# Fitting a helical minibinder to a DUF4376 protein

The site on this DUF4376 domain-containing protein from Enterobacterales poses a mixed chemical problem. A glycine-containing loop exposes polar backbone groups right beside aliphatic and aromatic side chains, so a binder must cover greasy surface without stranding hydrogen-bond partners. All structures and binding effects described here are computed, not measured.

Target sequence: MKYKNFTLYTPLENIGGVFYLKSDDNIDWYDAQKYFSAKTLKIAYDSDGIICIADTDASAIWPINLSVSEISPENVPENFTISEKWHWDGEHIISTVTLDIAKKNKVEAIKKQRNFITYDYIIIDSHHFHSDANSRIQQMSLTKLSYQNQIPIGMMWQTKNNGLIPMTNEIARKFESVTMDHDIRLFANAQRHIAAVEALDDIQSVLDYDYSTGWQP

Starting 67-residue binder: SEREELQAAFRRLVEVVMESDDRAEKRRALEEARKVLERYAARFPGDTEVIRFQRQQVKGYRNQLAR

The binder meets the target mainly through helices 1 and 3. Each step makes one edit to the parent sequence, the best design so far, and only an improvement is carried forward.

## 1. Q56H

Q: Binder Q56, in helix 3, packs against target Y30 and S59 and hydrogen-bonds to Q33. Does Q56H bring stronger predicted binding than the parent sequence?

A: No, predicted binding weakens. H56 touches only target S59, and binder Q54 loses its bond to the target G17 backbone. The stiffer ring probably cannot match glutamine's reach.

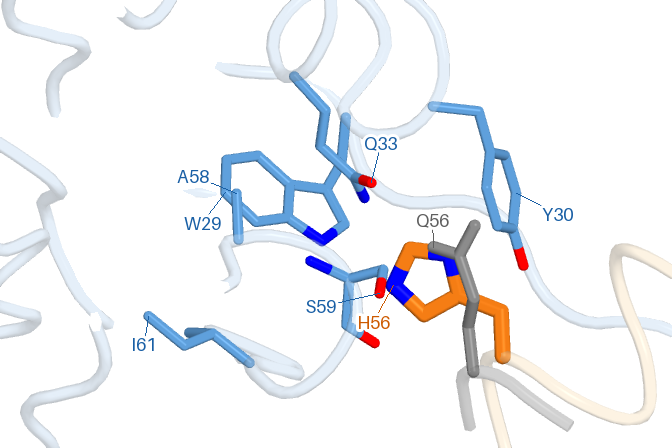
Q56H near target Y30, Q33 and S59, with the old side chain gray, the new one orange and target residues blue. The close-ups each come from a single predicted structure, whose polar contacts are dashed; only those that persist from model to model count as bonds in the text.

## 2. Q7N

Q: Binder Q7, in helix 1, lies against target G16 and G17. Does Q7N leave predicted affinity intact?

A: Yes, it is about the same. N7 keeps both contacts and adds a hydrogen bond to the G16 backbone, which may only repay the cost of displacing water.

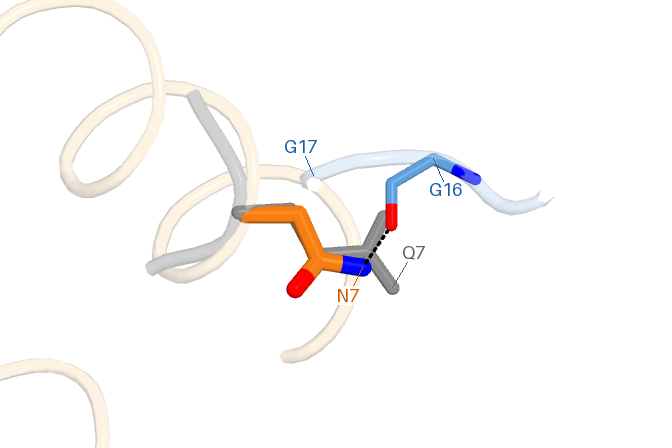
Q7N beside target G16 and G17.

## 3. Q64L

Q: Binder Q64, late in helix 3, only grazes target W62. Would Q64L hurt how the binder sticks?

A: No, it is predicted to help. L64 packs against target I53, and a nonpolar side chain plausibly suits this greasy patch better than an amide. Q64L joins the parent sequence.

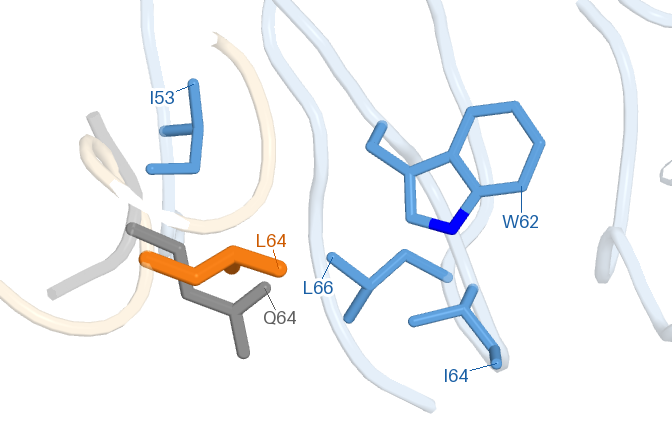
Q64L near target I53, W62 and I64.

## 4. Q7I

Q: Binder Q7 still rests on target G16 and G17. Does Q7I weaken or strengthen the grip?

A: It strengthens the predicted grip. I7 touches only G16, but its neighbors rearrange. Binder R11 gains packing and a backbone hydrogen bond at target G17, V50 shifts from target I15 to G16, and Q54 gives up its G17 bond. The branched side chain may seat the loop better. Q7I is carried forward.

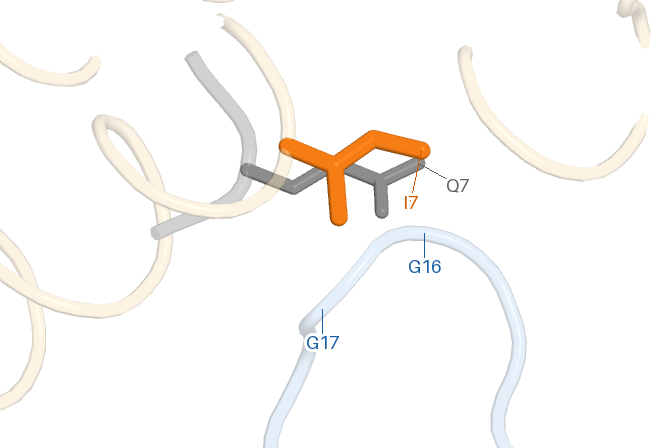
Q7I beside target G16 and G17.

## 5. Q54N

Q: Binder Q54, in helix 3, now bonds to the target G16 backbone and packs against V18. Is Q54N good or bad for binding?

A: Very bad, by prediction. N54 still touches V18 but bonds to G17 instead. Binder I7 loses target G16, and R11 loses its bonds to the target G17 and V18 backbone. The shorter amide seems to pull the loop out of register with helix 1.

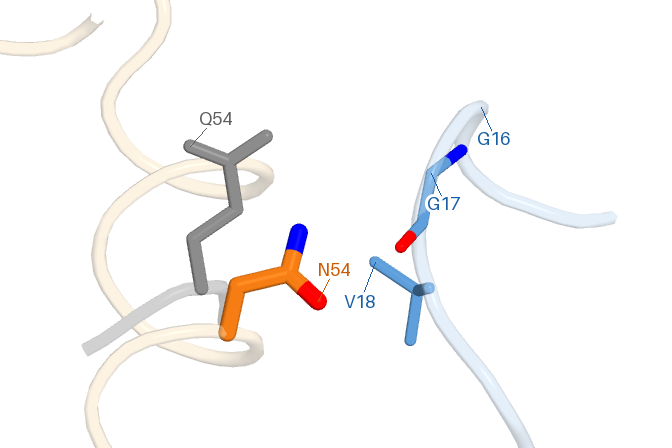
Q54N near target G16, G17 and V18.

## 6. E15D

Q: Binder E15, in helix 1, packs against target F19. Does E15D yield stronger predicted binding than the parent sequence?

A: No, predicted binding weakens sharply. D15 hardly reaches F19, and binder R11 loses both backbone bonds. The charge is unchanged, so glutamate's extra methylene, and perhaps its greater helix preference, likely matter.

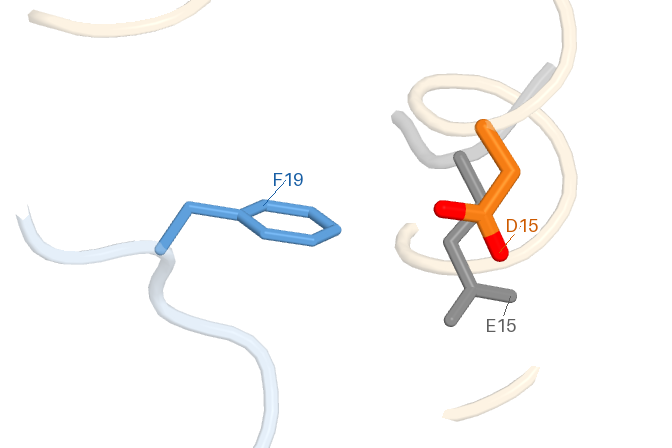
E15D beside target F19.

## 7. Q57L

Q: Binder Q57, in helix 3, packs against target V18, F19 and W62 and bonds to the F19 backbone. Does Q57L preserve predicted affinity?

A: No, it drops steeply. The variant cannot be placed reliably on the target, so its contacts are unknown. Leucine cannot form the amide's hydrogen bond, which probably anchors this otherwise greasy region.

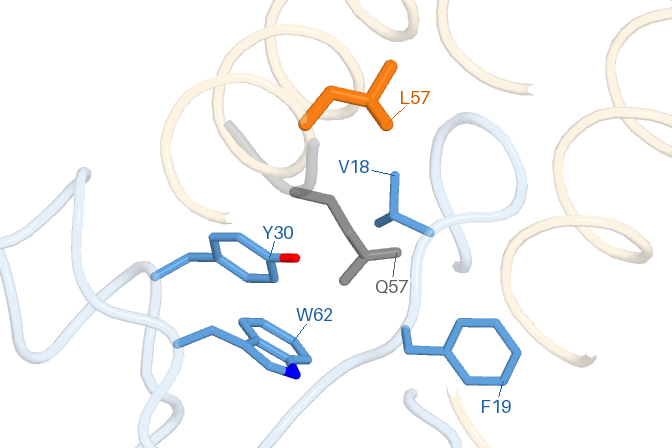
Q57L, laid onto the earlier design's pose, near target V18, F19, Y30 and W62.

## 8. V50I

Q: Binder V50, in helix 3, sits against target G16. Would V50I hurt binding?

A: Yes, it is predicted to hurt. I50 touches target I15 as well as G16, but binder R11 loses its G17 bond and K59 its packing on target S59. Even one extra carbon may nudge the loop aside.

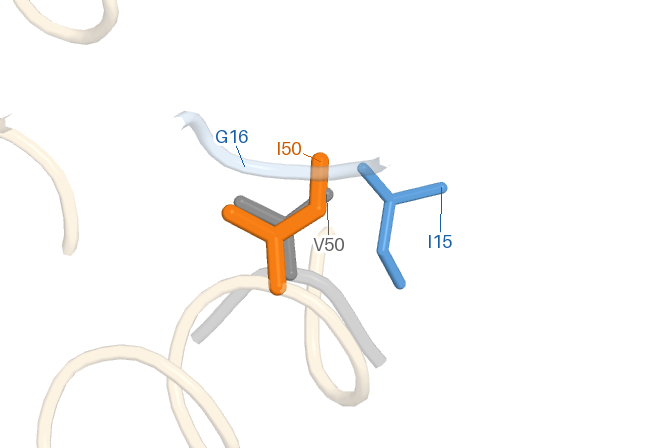
V50I beside target I15 and G16.

## 9. M18I

Q: Binder M18, in helix 1, covers target L8 and F19. Does M18I loosen or tighten the grip?

A: Neither, the predicted grip is essentially unchanged. I18 covers the same pair, while binder F10 gains target V18 and K59 loses its packing on target S59. Either hydrophobic shape apparently serves.

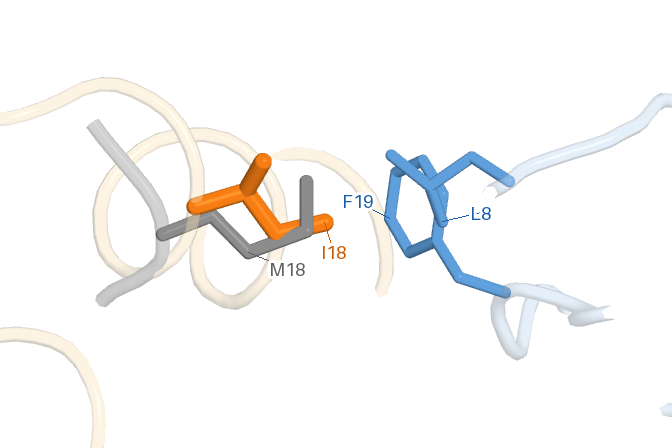
M18I near target L8 and F19.

## 10. I7L

Q: Binder I7 packs against target G16. Good or bad for binding: I7L?

A: Bad, in the prediction. L7 touches G16 and G17, as glutamine did, and the rearrangement of step 4 reverses: binder R11 leaves target G17, V50 returns to I15, and Q54 bonds to G17 again. Isoleucine's benefit therefore seems to come from its branching near the backbone more than from greasiness.

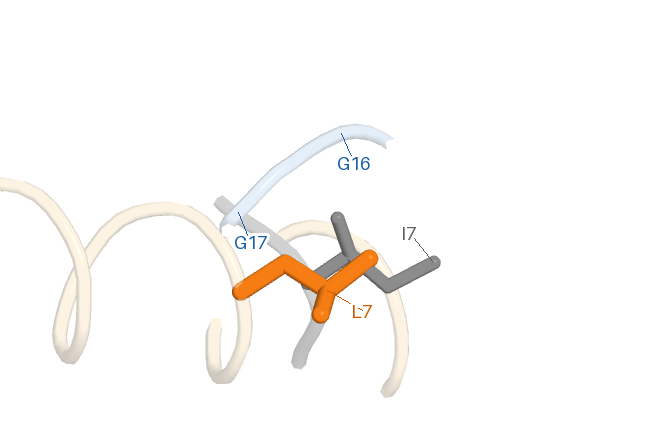
I7L beside target G16 and G17.

## 11. F53W

Q: Binder F53, in helix 3, nestles among target I15, V18 and Y30. Does F53W give stronger predicted binding than the parent sequence?

A: No, predicted binding is much weaker. W53 keeps V18 and Y30 but loses I15. Binder V50 and Q54 both slip off target G16, and R11 loses its G17 bond. The larger ring probably overfills the space.

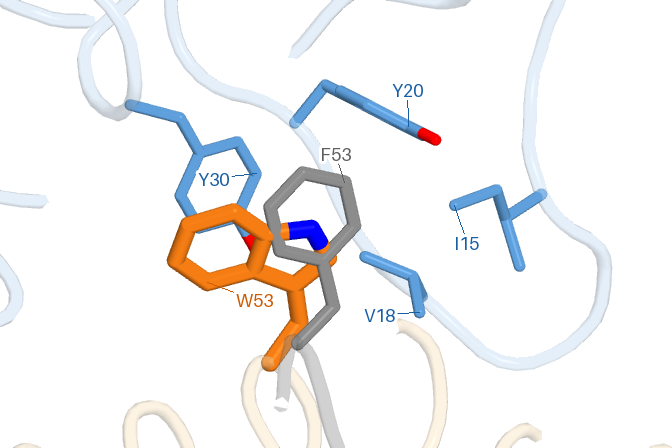
F53W among target I15, V18, Y20 and Y30.

## 12. V50F

Q: Binder V50 touches only target G16. Does V50F leave predicted affinity intact?

A: No, it drops. F50 spreads over target I15, G17 and V18, but binder I7 loses G16 and R11 leaves G17. As with isoleucine here, added bulk seems to buy local contact at the expense of the loop's fit.

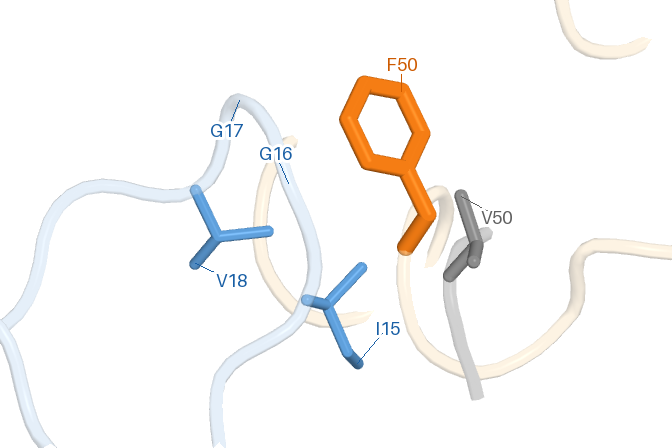
V50F near target I15, G16, G17 and V18.

## 13. Q56G

Q: Binder Q56 spans target Y30, Q33 and S59. Would Q56G harm binding?

A: Yes, the predicted harm is large. G56 scarcely meets target S59, binder K59 also loses that serine, and R11 loses its G17 bond. Like histidine, glycine forfeits Y30 and Q33, and it may also loosen the helix.

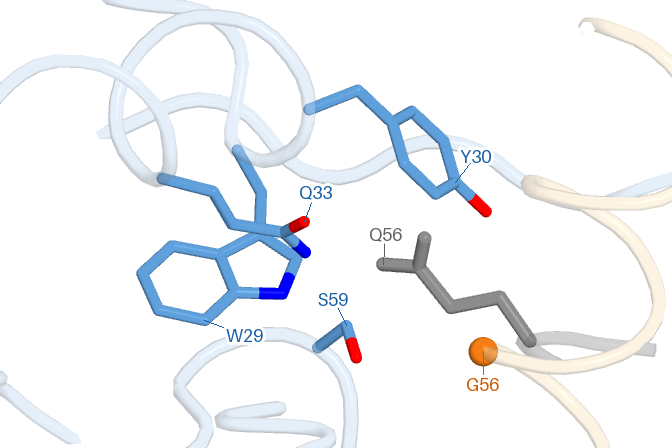
Q56G near target Y30, Q33 and S59.

## 14. L64T

Q: Binder L64 packs against target W62 in the current parent sequence. Does L64T weaken or strengthen the grip?

A: Neither, the predicted grip holds about level. T64 only brushes target I53 and W62, so leucine's packing cannot fully explain step 3. Removing glutamine may matter as much, though the contacts do not settle this.

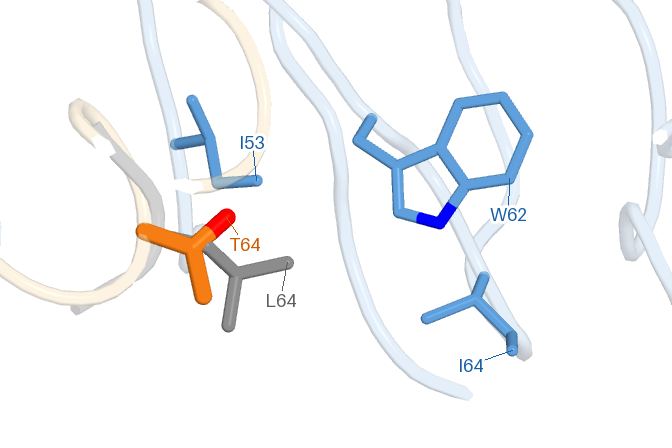
L64T near target I53, W62 and I64.

## 15. F53L

Q: Binder F53 contacts target I15, V18 and Y30. Is F53L good or bad for binding?

A: Good, by prediction. L53 keeps all three contacts, and binder F10 now reaches target V18. A smaller hydrophobe probably lets the surfaces settle together, consistent with tryptophan's poor showing. Binder R11 loses its G17 bond here too, so that bond alone cannot explain the earlier losses. F53L joins the parent sequence.

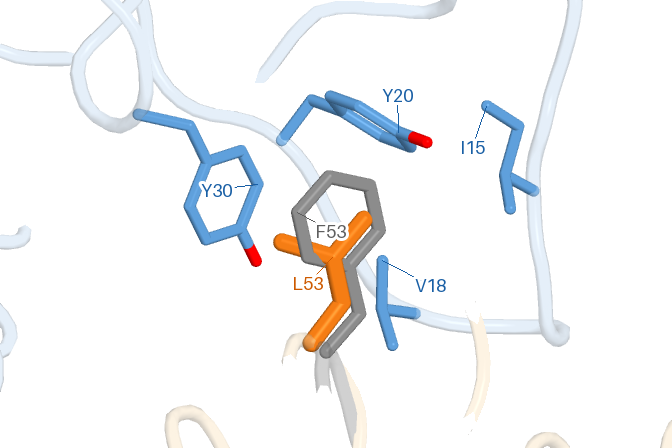
F53L among target I15, V18, Y20 and Y30.

## 16. K59G

Q: Binder K59, in helix 3, forms a salt bridge with target D57, bonds to S59 and packs against S59 and A60. Does K59G bring stronger predicted binding than the parent sequence?

A: No, predicted binding roughly matches it. G59 retains only a faint touch on target A60. The lysine's polar contacts may be worth little because water competes for them.

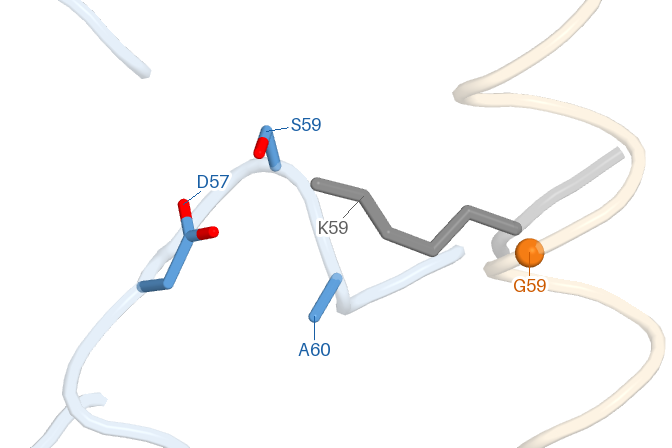
K59G near target D57, S59 and A60.

## 17. Y61F

Q: Binder Y61, in helix 3, packs against target W62 and hydrogen-bonds to it. Does Y61F keep predicted affinity intact?

A: Yes, it is essentially intact. F61 still packs against W62, although the hydrogen bond goes and binder L64 loses contact with that tryptophan. The hydroxyl appears dispensable.

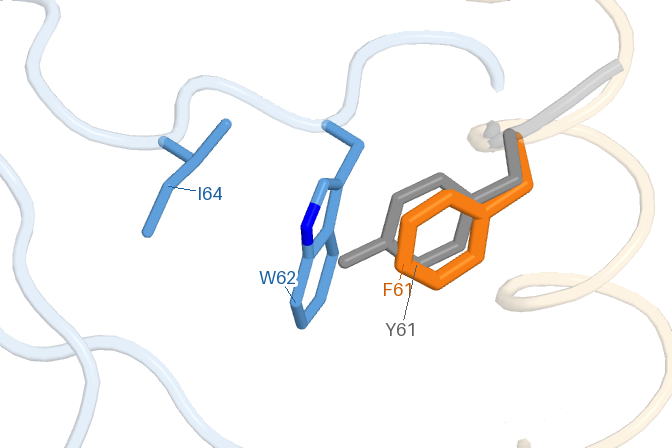
Y61F beside target W62 and I64.

## What this target wants

The best design carries Q7I, F53L and Q64L, and is predicted to bind far better than the start, with a confidently modelled interface.

Final binder: SEREELIAAFRRLVEVVMESDDRAEKRRALEEARKVLERYAARFPGDTEVIRLQRQQVKGYRNLLAR

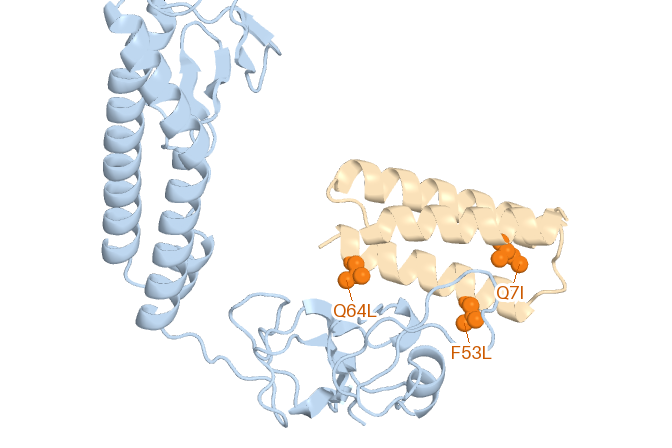
The final complex, with the target pale blue, the binder pale orange and side chains that differ from the start as orange spheres.

The predictions favor a close fit around the target loop from I15 to F19. On the binder, that means isoleucine at 7, a small valine at 50 and leucine at 53. Long polar side chains carry much of the rest: Q54 and Q57 bond to the loop's backbone, Q56 reaches target Y30 and Q33, and E15 lies against target F19. Binder R11 also bonds to the loop, though it is never varied.

Other binder positions look more forgiving. Methionine or isoleucine serves at 18, tyrosine or phenylalanine at 61, and leucine or threonine at 64, while the salt bridge from 59 appears optional.

The predictions argue against adding bulk at binder 50 or 53, shortening 15 or 54, placing leucine at 7, and giving up the amides at 56 or 57. They favor a contact only when it leaves its neighbors well seated.